# Reading an antibody interface on a copper-sensing repressor

The target is a bacterial copper-sensing transcriptional repressor, a protein that keeps copper-resistance genes switched off until copper binds it. The site is almost entirely helical and crowded with lysine and arginine. Small and polar residues lie between these positive charges, and acidic ones are scarce. A binder must therefore answer a lot of positive charge while still fitting closely against the helices. Every structure and outcome below is computed, not measured, so real binding could turn out differently.

Target sequence: MSSNYNKDNLITRLKRIEGQVRGLQKMLEEERRCVDVLTQLSAVKGALNKTAEEIMKGYTKSCILEYEQTGNEKMLDELIQVLSKFREI

Starting antibody, heavy chain (HC) and light chain (LC) variable domains: VH: QVQLVQSGAEVKKPGSSVKVSCKASGYTDLDYYINWVRQAPGQGLEWMGEIDMEDGDKYYNEKFKAKATITADKSTSTAYMELSSLRSEDTAVYYCARQDYGPAFAMSYWGQGTTVTVSS VL: DIQMTQSPSSLSASVGDRVTITCRASQDIDKRLNWYQQKPGKAPKLLIYYADNLYSGVPSRFSGSGSGTDFTFTISSLQPEDIATYFCQQLDDVPSTFGGGTKVEIK

This is the structural model for those sequences.
């Protein structure tokens, strides 16, 4: 099942998250203040959550578009199953 | 101490081009982006694009994609922005700003700005 | 593009007054918002990052708060050197965008 994600945007978000994690490692090595380390960790967590939201939006749009094009109701059932499984994202 | 030093002011005629430089100095272990931000006279700030100084990946604001070309020379820690086909509405101050992947991921360090004036 | 609506566009206050500036994002940006100070003829300076963290060297009279779409920047006791224009900036999505700015003056 192909998705209609905005791939370039998602990859950019993930590259920034990778850089933020490297930054966090260096902050720990430099013994930065606890509050600064926790702030960076919180920012990383927030960025991951946003990326997951963007993935879910893209998947939802793809399922709806395929249903409208083909009448394949399995796409809606699969969407509901995914939303139920990942409701904590 | 991180510092960003930009090239000097430019007065240009319409239709010409200009290349603004931004040299980063000072030591840090963190990877970073150089961002370009413009401010037209009496106006707010507009983000134009950014370049990753480590791998050269660049991202543009679509508004400026046909106007601006962003490049970098990692060996000299210098970023460049070339503005083409200059028009009077391109008159502005152009800032570079450093965005670390570290604690702020904000634009913590700014260059002094380069004034580009386009007049006939 | 994420639109940042900043208010007021200008204000005038007395030394010692509490000053409050707001920014509203057109969509949820979590806490990915910064505040900058810009004095005439100068580059912006970072004051607050990630919505509510004071940047190193910034006086404690400056503060920020908010999450999601509504953000507040506060100067607890306005000083003469705080005459400047203040901007918010979202860093959630490309292109990054700034609020329209708030010019702060002393009466």
């Amino acid at each position: 099942m192909s998705s209609n994600y905005n791939k370039d945007n998602l990859i950019t978000r993930l590259k920034r998250i990778e850089g933020q994690v490297r930054g966090l490692q260096k902050m720990l090595e430099e013994e930065r203040r606890c509050v600064d380390v926790l702030t960076q960790l919180s920012a990383v967590k927030g960025a991951l959550n946003k990326t997951a939201e963007e993935i879910m939006k893209g998947y939802t749009k793809s399922c709806i578009l395929e249903y409208e094009q083909t009448g394949n109701e399995k796409m809606l059932d699969e969407l509901i199953q995914v939303l139920s499984k990942f409701r904590e994202i | 101490q991180v510092q960003l030093v930009q090239s000097g002011a430019e007065v240009k005629k319409p239709g010409s081009s200009v290349k603004v430089s931004c040299k980063a100095s000072g030591y840090t272990d963190l990877d970073y982006y150089i961002n370009w931000v413009r401010q037209a006279p009496g106006q707010g700030l507009e983000w134009m694009g950014e370049i990753d100084m480590e791998d050269g990946d660049k991202y543009y604001n679509e508004k400026f994609k046909a106007k601006a070309t962003i490049t970098a020379d990692k060996s000299t820690s210098t970023a460049y922005m070339e503005l083409s086909s200059l028009r009077s509405e391109d008159t502005a101050v152009y800032y570079c700003a450093r965005q670390d992947y570290g604690p702020a991921f904000a634009m913590s360090y700014w260059g002094q700005g380069t004034t580009v004036t386009v007049s006939s | 593009d994420i639109q940042m609506t900043q208010s007021p566009s200008s204000l005038s206050a007395s030394v010692g007054d509490r000053v409050t500036i707001t920014c509203r994002a057109s969509q949820d940006i979590d806490k990915r918002l910064n505040w900058y100070q810009q004095k005439p003829g100068k580059a912006p300076k970072l004051l607050i990052y990630y919505a509510d963290n004071l940047y190193s060297g910034v006086p404690s009279r400056f503060s920020g708060s908010g999450s999601g779409t509504d953000f507040t920047f506060t100067i607890s006791s306005l000083q003469p050197e705080d005459i400047a224009t203040y901007f918010c900036q979202q860093l959630d999505d490309v292109p990054s965008t700034f609020g329209g700015g708030t010019k702060v003056e002393i009466k």

Antibody residues are numbered sequentially along each chain. In the starting model, acids in the binding loops (CDRs) answered the target's bases: HC D31 paired with R22, HC E50 with R16, HC D57 with K15, LC D92 with K50 and LC D93 with R13. Tyrosines filled in between, with HC Y59 against T12, HC Y101 against G19 and LC Y50 against T39, S42 and A43.

## Trial 1: HC D57W, Y101Q and F105V

Three HC changes were made together. D57, in CDR-H2, had formed a salt bridge with target K15. In CDR-H3, Y101 had packed against G19 and made a backbone hydrogen bond to Q40, while F105 had only grazed Q20 and Q40.

The variant was a poorer predicted binder, and the starting design remained the running best. The model gave no trustworthy placement, so new contacts cannot be read. Losing the negative charge opposite K15 may have contributed, but the three changes cannot be separated.

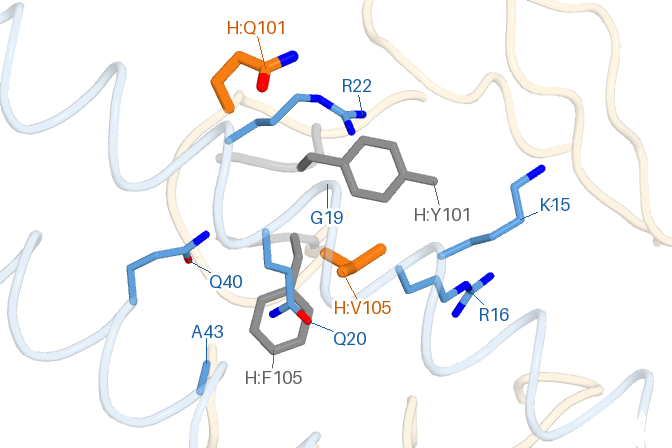
HC Y101Q and F105V laid onto the earlier design's pose, with old side chains gray, new ones orange and target residues, including G19, Q20 and Q40, blue. Throughout, dashed lines are the polar contacts of just the one model drawn; the text follows the consensus of the predictions, so the two can differ.

## Trial 2: LC D92Y

This single change was in CDR-L3. D92 had formed a salt bridge with K50, packed against it, and made a backbone hydrogen bond to R13.

D92Y was a poorer predicted binder and was not kept. Y92 still packed against K50 and gained a hydrogen bond to E53, but the salt bridge and the bond to R13 were gone. The likely reason is charge: a neutral tyrosine cannot replace an acid's ionic pairing with lysine.

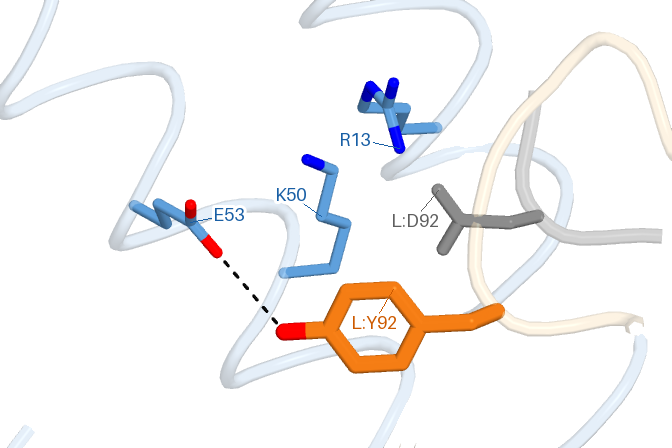
LC D92Y beside target residues R13, K50 and E53.

## Trial 3: HC D29N, G102S and P103Y

D29, in CDR-H1, had contacted K26 through packing and a backbone hydrogen bond, though its negative charge also sat near E30. G102 and P103, in CDR-H3, had made only light contacts, G102 with G23, M27 and Q40, and P103 with Q40.

Together the changes gave about an equal predicted binder, so the running best stayed put. N29 kept only a faint touch on K26, S102 packed against M27, and Y103 lightly met R32 and Q40. Elsewhere, HC D52 gained a salt bridge with K15. Gains and losses may have offset each other.

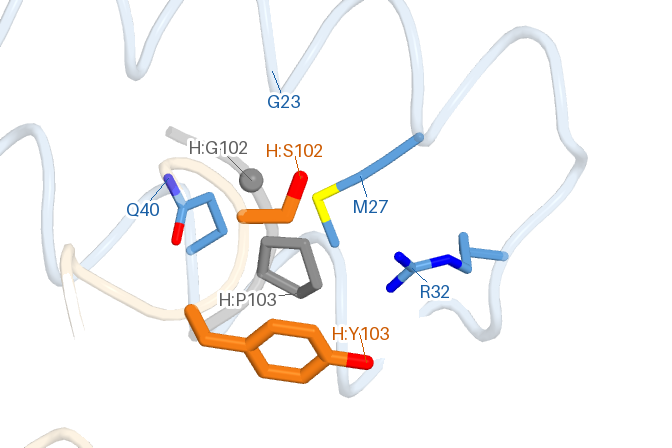
HC G102S and P103Y near target residues G23, M27, R32 and Q40.

## Trial 4: HC D31K and Y33F, LC D92E and D93F

Two changes fell in CDR-H1 and two in CDR-L3. HC D31 had paired with R22, and HC Y33 had lightly touched R16. LC D92 had held K50 and R13, while LC D93 had formed a salt bridge with R13 and a hydrogen bond to N9.

This was a far poorer predicted binder, and none of it was carried forward. No reliable pose emerged to show new contacts. D31K put a positive charge where an acid had faced arginine, and D93F removed another acid, so charge is a reasonable suspect, though the blame cannot be divided.

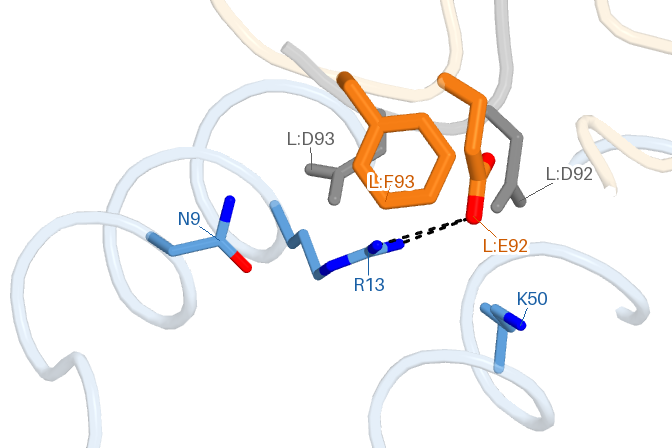
LC D92E and D93F near target residues N9, R13 and K50.

## Trial 5: HC Q99E and P103G, LC R32N

In CDR-H3, Q99 had brushed R16 and P103 had brushed Q40. In CDR-L1, LC R32 had packed against K50 and hydrogen-bonded to the backbone of G46.

The combination was about level with the running best as a predicted binder, and was not adopted. E99 and N32 held no lasting contact with the target, while G103 made a backbone hydrogen bond to Q40. HC D100 also gained a salt bridge with target R32. These new contacts may have balanced the lost ones.

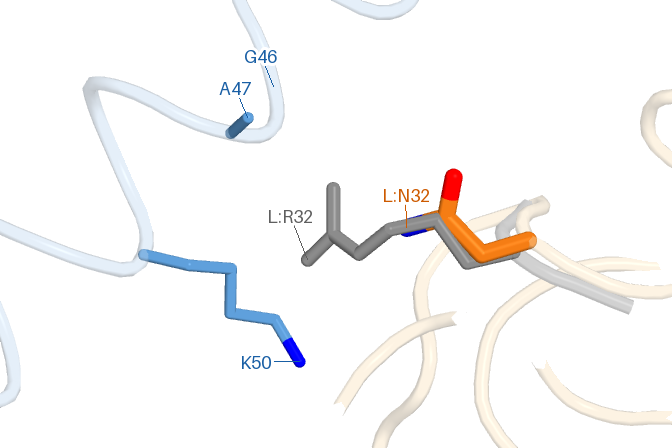
LC R32N near target residues G46, A47 and K50.

## Trial 6: HC Y101M and P103G, LC Y49L

HC Y101 had packed against G19 and bonded through its backbone to Q40, and HC P103 had lightly touched Q40. LC Y49, a framework residue, had lain near D36 and T39.

The result was a poorer predicted binder, leaving the running best in place. M101 packed against G23, K26 and M27, G103 lightly touched R16, G19 and Q20, and L49 packed against T39. HC D100 again paired with target R32. With so many contacts gained, the contact pattern does not explain the decline.

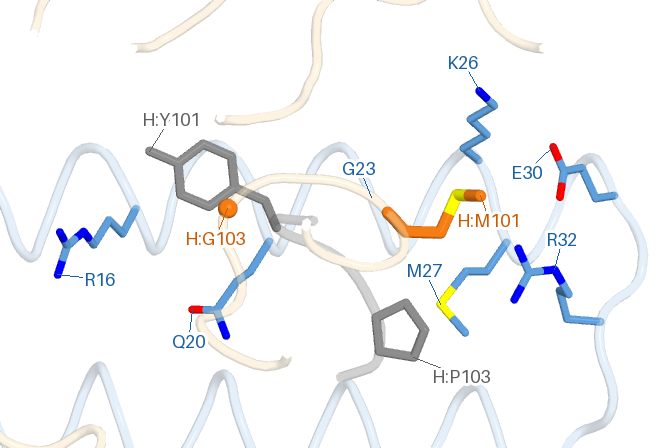
HC Y101M and P103G, with the old binder laid onto the new pose, near target residues such as G23, K26 and M27.

## Trial 7: LC R32N

Here the CDR-L1 change from Trial 5 was tested alone. LC R32 had reached the backbone of G46 and packed against K50.

Alone, it was about an equal predicted binder, and the running best did not change. N32 made no stable contact with the target. The old contacts were apparently worth little, perhaps because arginine's positive charge was poorly suited to a place beside K50.

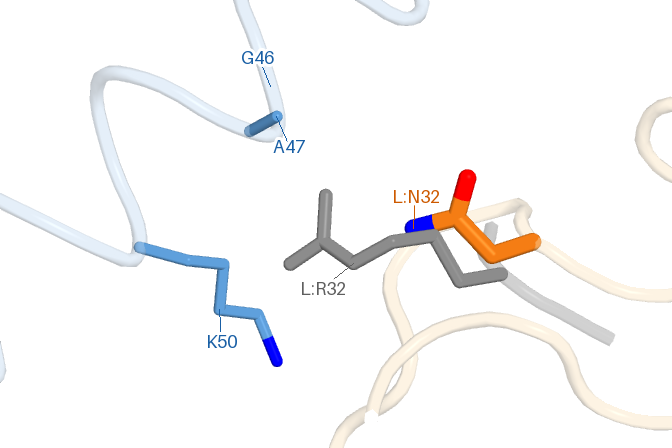
LC R32N, tested alone, near target residues G46, A47 and K50.

## Trial 8: HC G102R

This single change was in CDR-H3, where G102 had lightly touched G23, M27 and Q40.

G102R was a better predicted binder and became the running best. R102 packed against G23, K26 and M27 and formed a salt bridge with E30, although its charge also lay close to those of K26 and target R32. The likely gain came from a long, positive side chain finding one of the site's few acids.

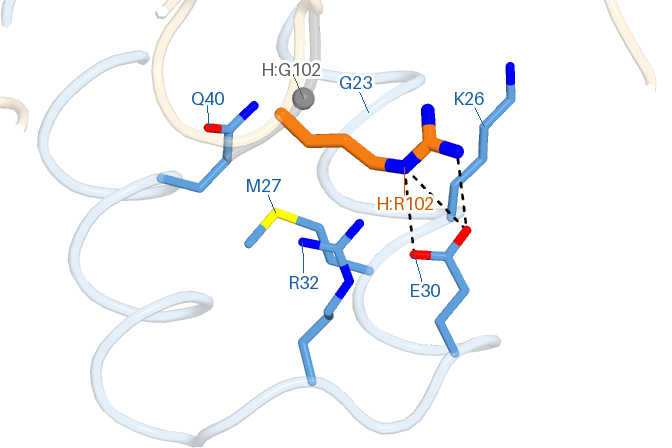
HC G102R near target residues G23, K26, M27, E30, R32 and Q40.

## Trial 9: HC Y33W, LC R32G, Y49L and S56T

HC Y33, in CDR-H1, had skimmed K15 and R16. LC R32 had contacted G46 and K50, LC Y49 had hydrogen-bonded to D36 and packed against T39, and LC S56, in CDR-L2, had sat near R33.

The four changes made a poorer predicted binder, so G102R alone was retained. None of the new residues held a steady contact with the target, and HC Y101 lost its packing on R16 and Q20. The loss of contact fits the result, but does not single out a change.

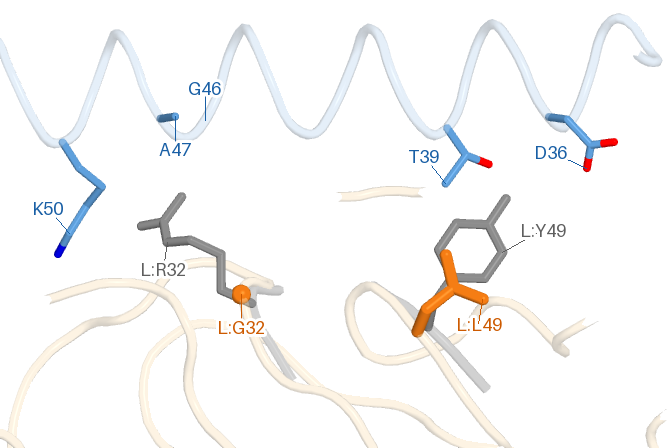
LC R32G and Y49L near target residues D36, T39, G46, A47 and K50.

## Trial 10: HC D57T, Y59W and F105W, LC D93H

In CDR-H2, D57 had paired with K15 and Y59 had packed against T12. HC F105 had packed against R16, and LC D93 had formed a salt bridge with R13.

This too was a poorer predicted binder, and the running best was unchanged. T57 only grazed K15, W59 stayed on T12, W105 packed against Q20, and H93 lightly touched K50. Two acid-to-base pairings had vanished, which probably hurt, though the tryptophans may also have mattered.

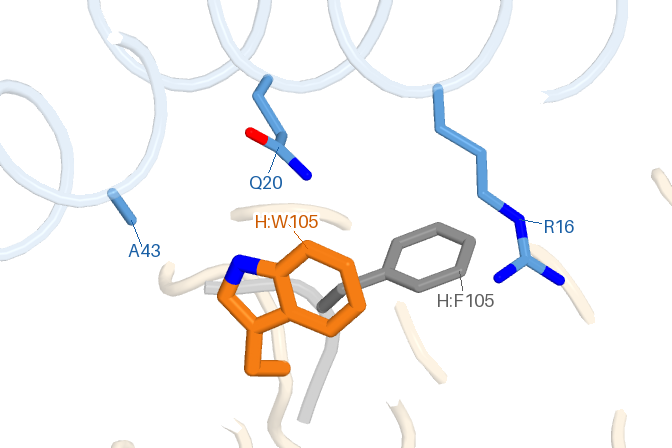
HC F105W near target residues R16, Q20 and A43.

## Trial 11: HC D57W, Y101L and R102H, LC D30H

HC D57 had paired with K15. HC Y101 had packed against R16, G19 and Q20, with a backbone hydrogen bond to Q40, and HC R102 had paired with E30. LC D30, in CDR-L1, had barely met G46.

The set was a far poorer predicted binder and was dropped. With no dependable pose, its contacts are unknown. Losing D57's charge and R102's long, positive side chain may both have cost something, but the trial cannot say how much.

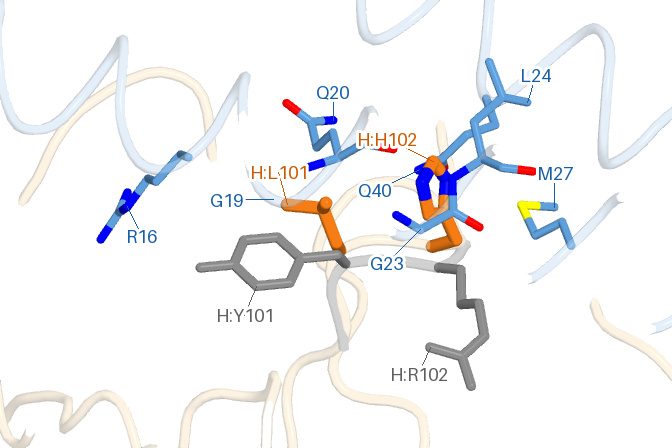
HC Y101L and R102H laid onto the earlier design's pose, near target residues such as G19, Q20, M27 and Q40.

## Trial 12: HC P103Y, LC D30E and P95V

HC P103 had lightly touched Q40, LC D30 had lightly touched G46, and LC P95, in CDR-L3, had made no steady contact.

The combination was a better predicted binder, and all three changes joined the running best. Directly, little changed: Y103 lightly touched R32 and Q40, E30 still grazed G46, and V95 remained out of contact. HC Y59, however, gained packing on D8 and N9 and a hydrogen bond to N9. The contacts do not show which change was responsible.

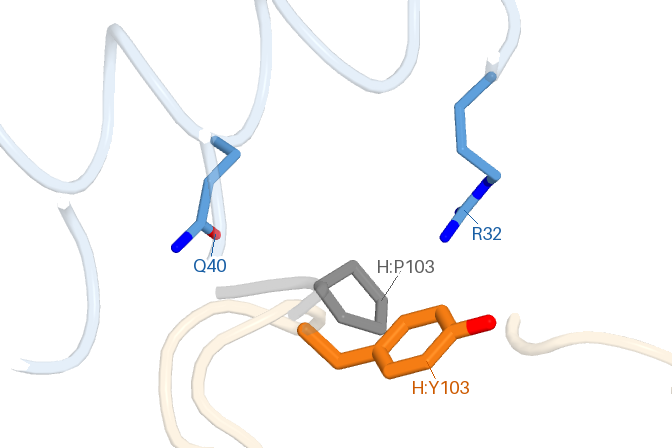
HC P103Y near target residues R32 and Q40.

## Trial 13: HC Y101S

Y101 had packed against G19 and Q20 and made its backbone hydrogen bond to Q40.

The smaller serine gave about the same predicted binder, so Y101 stayed. S101 kept the Q40 bond, still packed against G19 and hydrogen-bonded to that residue's backbone. A large aromatic ring therefore seems unnecessary here.

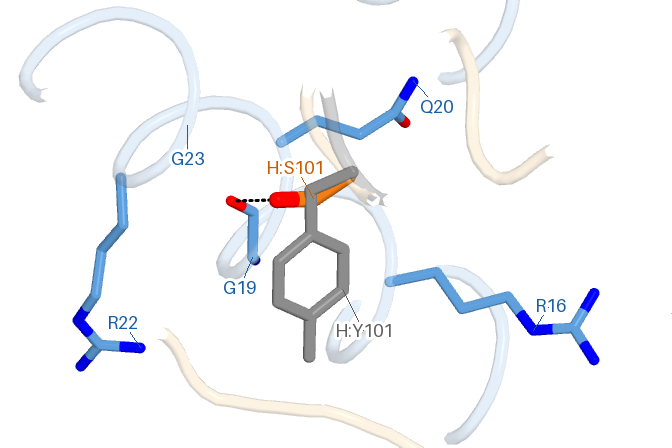
HC Y101S near target residues R16, G19, Q20, R22 and G23.

## Trial 14: HC Y101R

The same tyrosine, with the same contacts to G19, Q20 and Q40, was now changed to arginine.

Y101R, too, matched the running best as a predicted binder without replacing it. R101 kept all those contacts, but its charge lay close to that of R22. Preserved packing may have offset this repulsion.

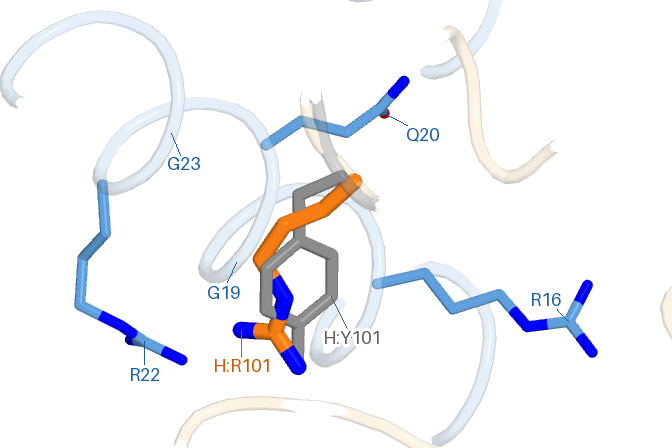
HC Y101R near target residues R16, G19, Q20, R22 and G23.

## Trial 15: HC Y33L

In CDR-H1, Y33 had only skimmed K15 and R16.

Y33L was a better predicted binder and was carried forward. L33 itself showed no steady contact. LC V94 gained packing on R13, yet HC D52 lost a salt bridge with K15 and HC Y59 its hydrogen bond to N9. These contacts do not account for the improvement.

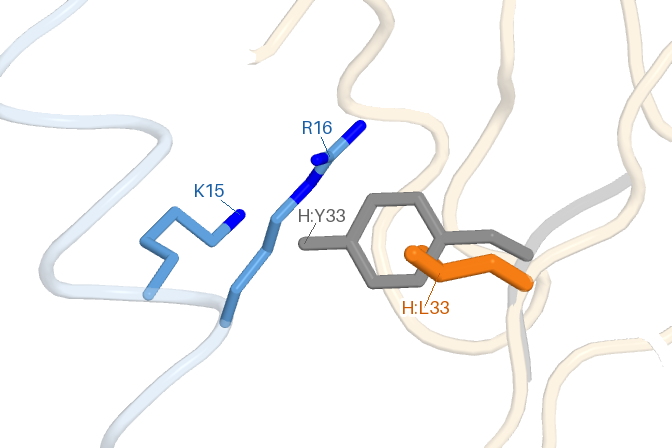
HC Y33L near target residues K15 and R16.

## Trial 16: HC Q99E and Y101G, LC R32K and V94A

HC Q99 had made no steady contact, while HC Y101 had packed against G19 and Q20 and bonded through its backbone to Q40. LC R32 had contacted G46 and K50. LC V94, in CDR-L3, had packed against N9, T12, R13 and R16, with a backbone hydrogen bond to R16.

Together they made a better predicted binder, and all four were adopted. E99 hydrogen-bonded to Q20, G101 and A94 kept their backbone bonds, and K32 stayed on G46. HC L30 also gained contacts with R22 and K26, while HC D31 lost its salt bridge with R22. E99's new bond may have helped, but no single change can be credited.

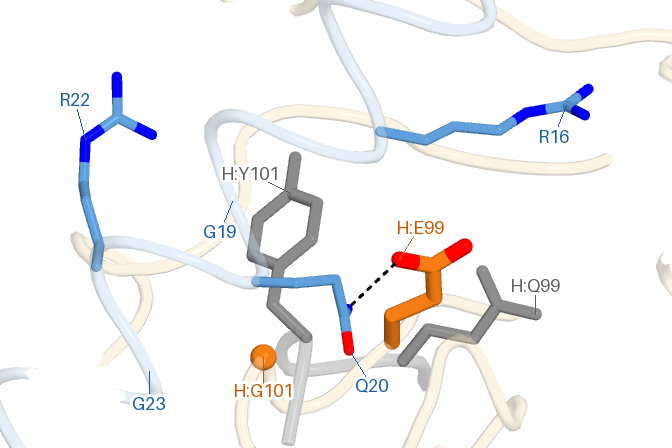
HC Q99E and Y101G near target residues R16, G19, Q20, R22 and G23.

## The overall best

The design from Trial 16 was the overall best, a far better predicted binder than the starting antibody.

Final antibody: VH: QVQLVQSGAEVKKPGSSVKVSCKASGYTDLDYLINWVRQAPGQGLEWMGEIDMEDGDKYYNEKFKAKATITADKSTSTAYMELSSLRSEDTAVYYCAREDGRYAFAMSYWGQGTTVTVSS VL: DIQMTQSPSSLSASVGDRVTITCRASQDIEKKLNWYQQKPGKAPKLLIYYADNLYSGVPSRFSGSGSGTDFTFTISSLQPEDIATYFCQQLDDAVSTFGGGTKVEIK

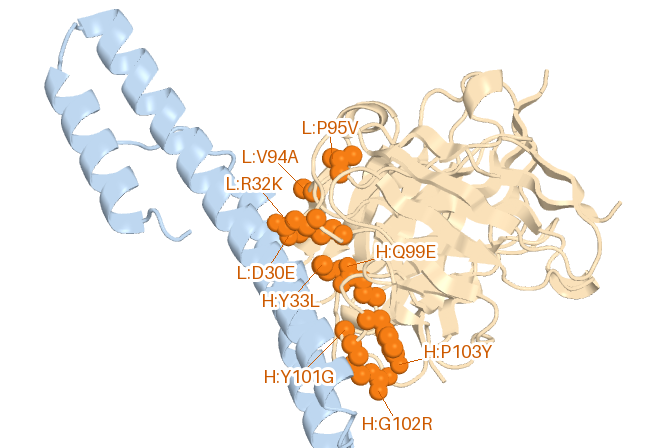
The whole final complex, with the target pale blue, the binder pale orange and side chains that differ from the start shown as orange spheres.

## What this target wants from a binder

The predictions favor acids facing the target's bases. In the final model, HC E50 paired with R16, HC D52 and D55 with K15, LC D92 with K50 and LC D93 with R13. Only D92Y was tested alone, and it did worse. Replacements at HC D57 and LC D93 also lost, but always alongside other changes.

HC 102 is the clear exception: a long, positive arginine there could reach E30, and G102R helped by itself. HC 33 favored leucine over tyrosine, for reasons the contacts leave open. HC F105 is worth keeping for its broad packing in the final model, on R16, I17, Q20, A43 and A47. Valine and tryptophan there appeared only in losing combinations.

Other positions looked forgiving. HC 101 accepted serine or arginine without loss, and glycine within a winning set, while its backbone bond to Q40 persisted. LC R32 could become asparagine at no predicted cost.

What to avoid, on this evidence, is giving up acids that face lysine or arginine, or adding positive charge without an acid in reach. Bulky residues deserve caution too, since a larger side chain did not reliably bring a better prediction.